A minibinder against a cyanobacterial MazG family protein

A tryptophan sits near the start of a short helix in the target, a MazG family protein from Cyanophyceae, right after a proline and a glycine-containing loop. Farther along the chain, another helix presents a tyrosine and a run of acidic side chains. A 75-residue minibinder lies across both features. Nothing here has been tested at the bench: all structures and all effects on binding are a model's predictions.

Target sequence: MPNSPESAHPMPQTALEALQQLIEIVAQLRSPNGGCPWDLAQTPQTLTPYVIEEAYEVVDAIRTGDKDAIAEELGDLLLQVMLQAQIASESGQFSLTDVVQGLTQKLIRRHPHVFGEVEVETAEEVHENWQKIKAAEKGETTQDAQQLSRKLTRYSRTLPPLMAGMKIS

Starting binder sequence: QDWAGLSREEKKAVIRRFFAEEKAYLRPRAMEIFKAQLAAKGITGEEAARRIADFDDFIDDKIERMNRIEARMLQ

Co-folded model of the target and the binder:
Amino acid sequence: MPNSPESAHPMPQTALEALQQLIEIVAQLRSPNGGCPWDLAQTPQTLTPYVIEEAYEVVDAIRTGDKDAIAEELGDLLLQVMLQAQIASESGQFSLTDVVQGLTQKLIRRHPHVFGEVEVETAEEVHENWQKIKAAEKGETTQDAQQLSRKLTRYSRTLPPLMAGMKIS
Amino acid sequence: QDWAGLSREEKKAVIRRFFAEEKAYLRPRAMEIFKAQLAAKGITGEEAARRIADFDDFIDDKIERMNRIEARMLQ
Repeated sequence: MPNSPESAHPMPQTALEALQQLIEIVAQLRSPNGGCPWDLAQTPQTLTPYVIEEAYEVVDAIRTGDKDAIAEELGDLLLQVMLQAQIASESGQFSLTDVVQGLTQKLIRRHPHVFGEVEVETAEEVHENWQKIKAAEKGETTQDAQQLSRKLTRYSRTLPPLMAGMKIS
Repeated sequence: QDWAGLSREEKKAVIRRFFAEEKAYLRPRAMEIFKAQLAAKGITGEEAARRIADFDDFIDDKIERMNRIEARMLQ
């Protein structure tokens, strides 16, 4: 059996396998041992124009209705998230796991009508789980509202991101 | 300085400075890393020169994209 990376990755069968392959590729691009010098030179700040541009290109692709272009531009935007998470992990600030888990937990908590009560076994367990969800979400909803308010205030006073990112590290 | 308080021309000047500083930083940094990679592989002489020229062209393409992004933001 060949052990080449190409043999290991030629046909990803699931989104999870495809994402794992992408994680590995992005890490290789940033590897101090043979990574892309251009990608290695990037910082969170130098990348900020690209996230803006890719968002515009996704919008443009959607407006044209070309599904191949849409998939391509979504991939380019995803790469910007992956690069930022990769760079942050290199300095121990956060990881892609933190990014994904944080988003997943937020979505589950904000949609109890989808995720909260549908898998319980008894009427008593359903009631108890619903009370636990409501109590937890009260605390986190308060924290989330405060976080959003601080974020919006920061944007209105100090951004666009290019102004905040004028320092080159 | 507060972005909202800048005139349109002041905002453009900030954007131009940002991209000028990014370009001035990225080209020599990327080339330094590339040359170190060639040295680590023992690649020297005319082969190194050819690969450096090819990589310089690669950087030129990246800079051209940065210029297009800047132009969009200056509109």

The tryptophan is the target's W38. In the starting design it is surrounded by L26 and A30 from the binder's first helix and by F58, I59, K62 and M66 from its second. The binder's I33, F34, Q37 and F55 gather around the neighboring target P37. Elsewhere, the binder's F18 and F19 rest against target P49, while its R65 and R72 form salt bridges with target E54 and E53, respectively. Every swap below is made in the binder.

Trial 1. F34H+A40R+D60N ranks better than the starting design. In the first helix, H34 keeps the contact that phenylalanine made with target P37. A40 had no steady partner, whereas the much longer R40 reaches the target's loop and hydrogen bonds to the backbone of P32. Binder position 60, in the second helix, makes no lasting contact as either aspartate or asparagine. The new hydrogen bond is a plausible source of the gain, as is a less negative charge near an acidic site, but no swap is tested alone. All three are carried forward.

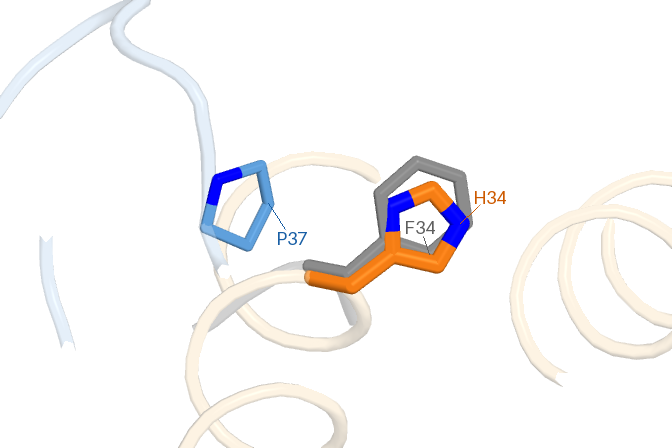
F34H beside target P37, with the old side chain in gray, the new one in orange and the target in blue. The close-ups each come from a single predicted structure, whose polar contacts are dashed; only those that persist from model to model count as bonds in the text.

Trial 2. D56N leaves the ranking essentially unchanged. This second-helix position has no steady contact with the target before or after the swap, and removing its charge brings no evident benefit. The best design so far keeps D56.

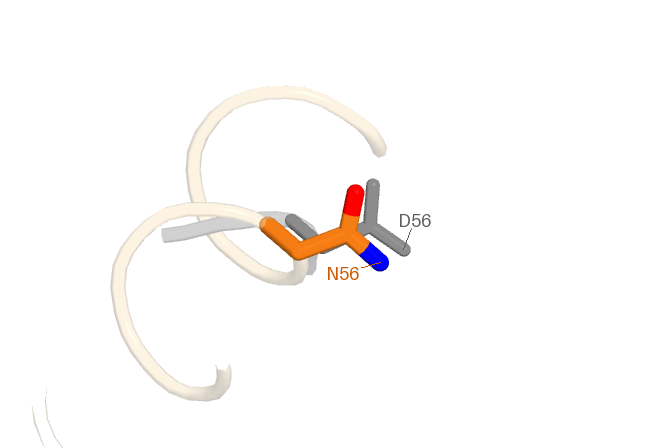
D56N, with no target residue near enough to be drawn.

Trial 3. A20S is computed to be about neutral. Neither alanine nor serine at this first-helix position engages the target, so the added hydroxyl has no partner across the interface. A20 stays.

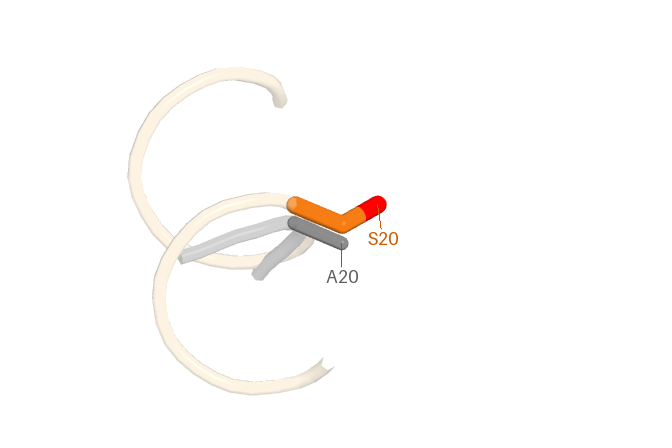
A20S, with no target residue within drawing range.

Trial 4. With Y25F+I33A+K62R, the modelled interface deteriorates. I33, in the first helix, spanned target P37, L40 and A41, and alanine reaches only P37. F25 keeps the tyrosine's contact with target T46 and adds T43, while R62 lies against target W38 as the lysine did. The binder's R29 and Q37 gain hydrogen bonds to the backbone of target A41 and P32, respectively. Lost nonpolar coverage at position 33 may outweigh these additions, although the other swaps could share the blame. None is kept.

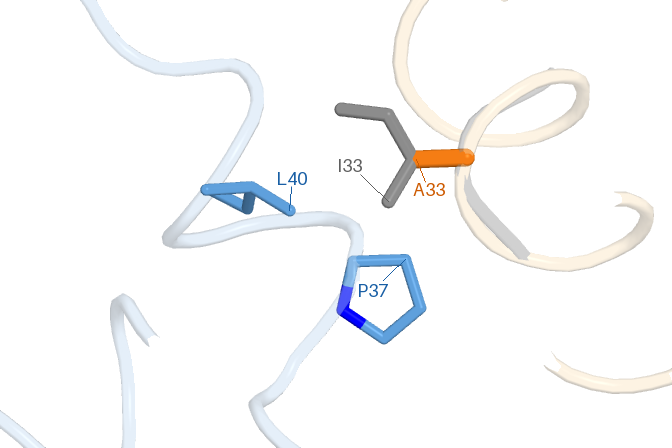
I33A near target P37 and L40, with the old binder laid onto the new pose.

Trial 5. I33V+K62L+I69M ranks far worse. The variant cannot be placed reliably on the target, so only the old contacts offer clues: I33 covered target P37, L40 and A41, K62 flanked W38, and I69 lay against Y50 and E53. Valine shortens the first side chain, leucine makes the second branched and uncharged, and methionine makes the third more flexible. All the new residues are hydrophobic, which suggests that nonpolar character alone does not secure a fit. The set is discarded.

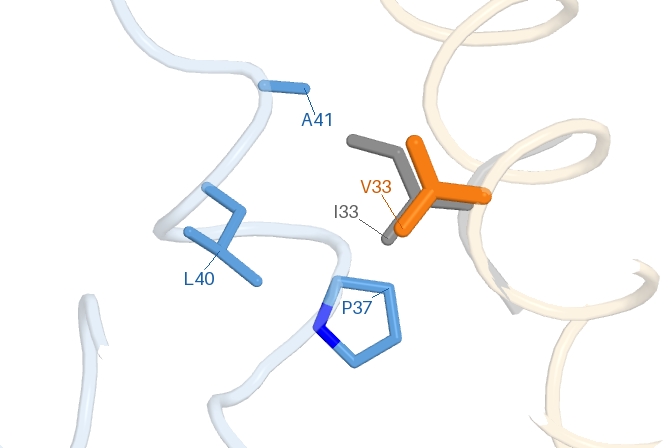
I33V near target P37, L40 and A41, with the variant laid onto the earlier design's pose.

Trial 6. E22S+A30L+F55R is computed to be strongly unfavorable, and its binding mode is uncertain. Previously, binder E22 touched target T46, A30 sat against W38, and F55 met P37 from the second helix. Leucine may crowd the tryptophan, and arginine puts a charge where an aromatic ring suited the nonpolar proline. This trial cannot separate those effects from that of the serine, and the best design so far stands.

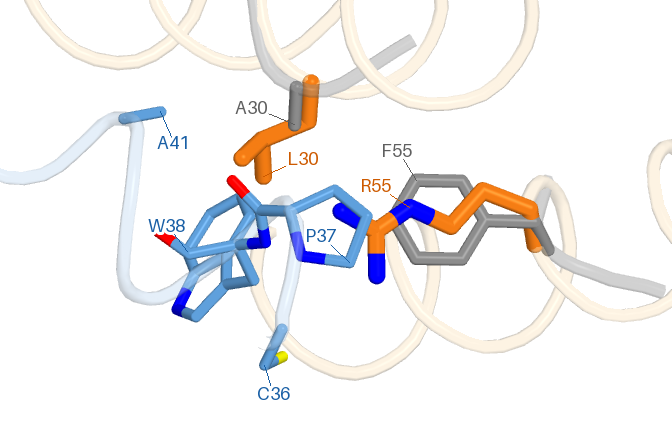
A30L and F55R near target C36, P37, W38 and A41, with the variant laid onto the earlier design's pose.

Trial 7. Q37R+R40V+R65Y ranks much worse, with no dependable placement on the target. Each replaced residue made a polar link: Q37 to the backbone of target G35, R40 to the backbone of P32, and R65 to the carboxylate of E54, while also leaning on Y50. Valine has no side-chain hydrogen-bond donor, tyrosine cannot form a salt bridge, and arginine may be too long for the glutamine's place. Disturbing both ends of this stretch of interface could explain the result. The swaps are dropped.

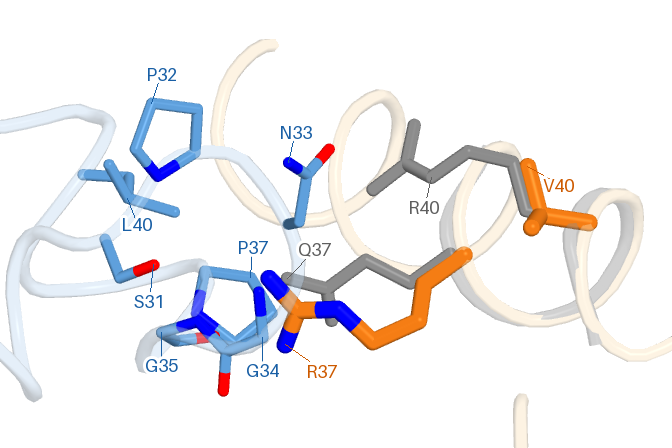
Q37R and R40V by the target segment that includes P32, G35 and P37, with the variant laid onto the earlier design's pose.

Trial 8. P28R improves the modelled interface. Neither residue makes steady contact with the target, but the nearby binder Y25 gains a hydrogen bond to the backbone of target A41. Proline lacks the backbone NH that a helix needs, and this one sits within the first helix, between the contact residues L26 and R29. Replacing it probably lets the helix settle against the target, though the added positive charge may also help. R28 joins the best design so far.

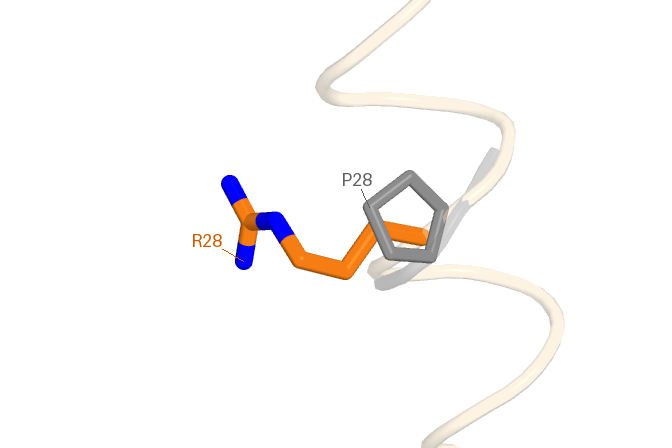
P28R, with the old binder laid onto the new pose and no target residue close enough to be drawn.

Trial 9. E22S, this time alone, is computed to be favorable. Glutamate and serine both merely graze target T46. Elsewhere, binder F18 gains a contact with target M163, and binder W3 loses one with A164. A smaller, uncharged side chain may let this part of the first helix seat differently, but the local contacts do not explain the gain. S22 is kept, and its success here points to A30L, F55R or both as the likelier trouble in trial 6.

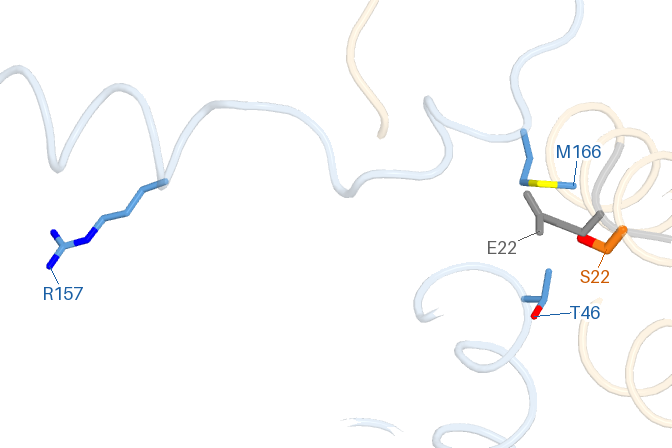
E22S with target T46, R157 and M166.

Trial 10. R17L+R40I+R72M ranks worse. L17 picks up target M163, which the arginine did not steadily reach, but binder F18 loses that same contact. I40 gives up the hydrogen bond to target P32. In the second helix, R72 had formed salt bridges with target E53, E57 and D60, whereas M72 only rests against Y56. Binder R65 gains a bridge to E53, apparently without making up the difference. The acidic patch and the loop backbone seem better served by arginine, although the individual costs are unknown. All three arginines stay.

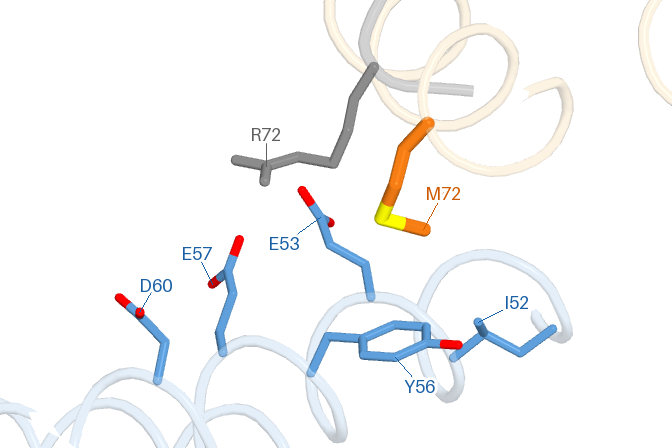
R72M among target I52, E53, Y56, E57 and D60.

Trial 11. The modelled interface deteriorates with Q37W. Glutamine hydrogen bonded to the backbone of target G35. Tryptophan spreads over P32, G34, G35, P37 and L40 and bonds to the P32 backbone instead, while binder R40 loses its own bond to P32. Binder F18 also gains a contact with target Q45. The indole appears to displace the arginine, and its broader contact does not seem to repay the loss of the original hydrogen bonds. Q37 is retained.

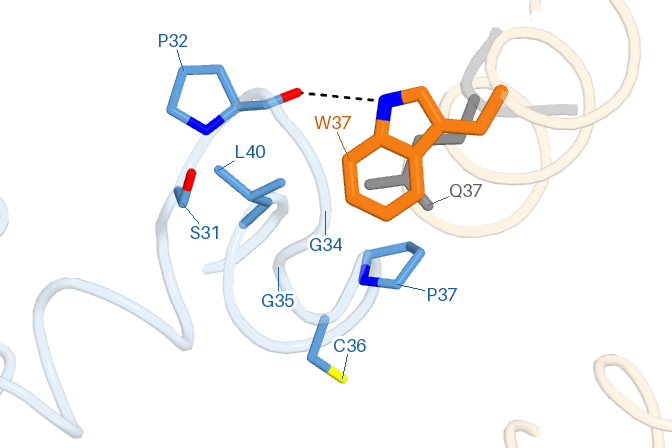
Q37W against the target segment that includes P32, G34, G35, P37 and L40.

Trial 12. F19S ranks far worse and leaves the binder's position on the target unresolved. F19, in the first helix, lay against target P49. Aromatic rings pair well with proline, and a small polar serine cannot supply that surface. The phenylalanine may also brace the binder's own helices. As the only swap, this one shows how heavily the prediction can depend on a modest-looking contact. F19 stays.

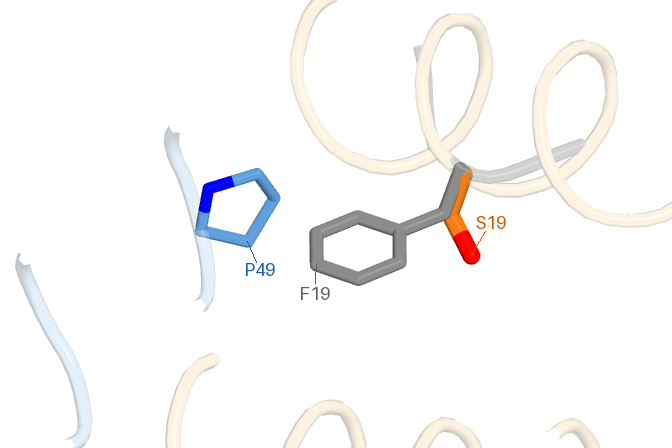
F19S near target P49, with the variant laid onto the earlier design's pose.

Trial 13. I33W is computed to be unfavorable. Tryptophan keeps the isoleucine's contacts with target P37, L40 and A41 and extends to P32. However, binder Y25 loses its hydrogen bond to target A41, and binder I59 comes away from target W38. The large ring may pry neighboring parts of the interface apart. Together with the less conclusive alanine and valine variants, this suggests a space sized for isoleucine, which is kept.

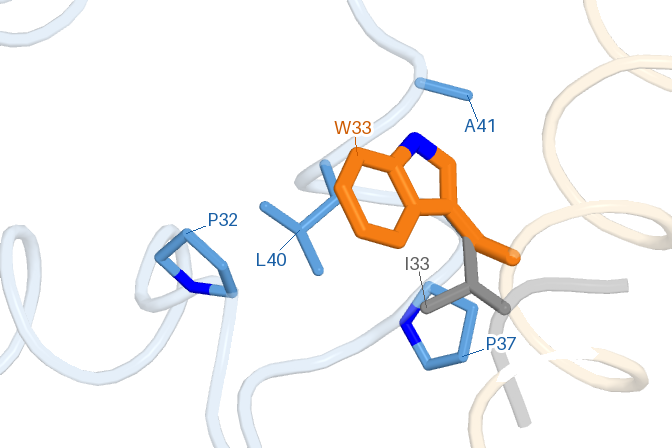
I33W with target P32, P37, L40 and A41.

Trial 14. With F58I, the modelled interface deteriorates sharply and the binder shifts on the target. F58, in the second helix, lay against target C36 and W38, and isoleucine holds no steady target contact. Binder I59 also loses W38, and binder F18 loses M163. The flat ring probably provides a wall beside the tryptophan that a shorter, branched side chain cannot, with consequences across the interface. The swap is rejected.

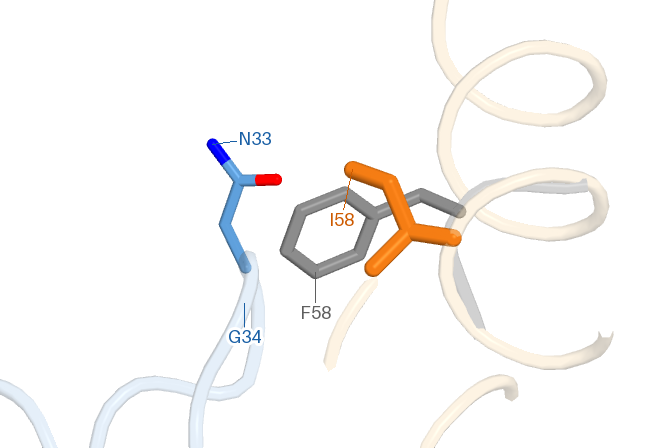
F58I near target N33 and G34, with the old binder laid onto the new pose.

Trial 15. E21I+L26W+A30I ranks far worse, and no trustworthy binding mode emerges. E21 only brushed target M166, but L26 fitted among W38, A41, Q42 and T46, and A30 directly adjoined W38. Enlarging both of these first-helix residues probably fills room that the target's tryptophan needs. That reading agrees with the A30L variant in trial 6, though neither trial isolates position 30. None of the swaps is adopted.

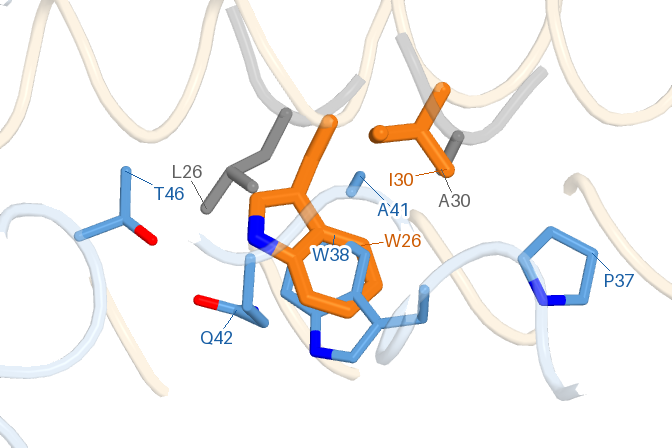
L26W and A30I near target P37, W38, A41, Q42 and T46, with the variant laid onto the earlier design's pose.

The best design overall is the one from trial 9, carrying E22S+P28R+F34H+A40R+D60N. It ranks far better than the start, and its interface is predicted with confidence.

Final binder sequence: QDWAGLSREEKKAVIRRFFAESKAYLRRRAMEIHKAQLARKGITGEEAARRIADFDDFINDKIERMNRIEARMLQ

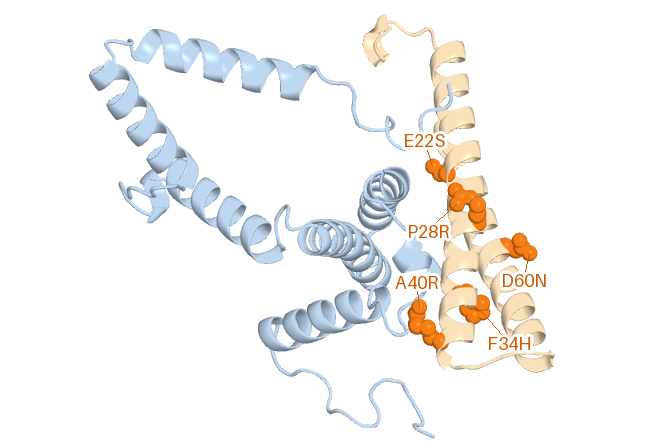
The final complex, with the target in pale blue, the binder in pale orange and the side chains that differ from the start as orange spheres.

The predictions favor a binder that encloses the target's P37 and W38 without crowding them. The clearest needs are an aromatic F58 beside target C36 and W38, a medium-sized I33 over P37, L40 and A41, and F19 against P49. Combined swaps suggest also keeping L26, a small A30 and an aromatic F55, with I59, K62, I63 and M66 completing the enclosure of W38.

Around this core, the predictions favor polar side chains with specific partners. Binder Q37 and R40 bond to the target's loop backbone and Y25 to the backbone of A41, while R65 and R72 face the acidic E53, E54, E57 and D60. The first helix does better with arginine than proline at position 28, and with serine than glutamate at position 22. The changes to avoid are tryptophan at binder positions 33 or 37, shrinking F19 or F58, and, less certainly, adding bulk beside W38 or trading the contacting arginines for uncharged residues.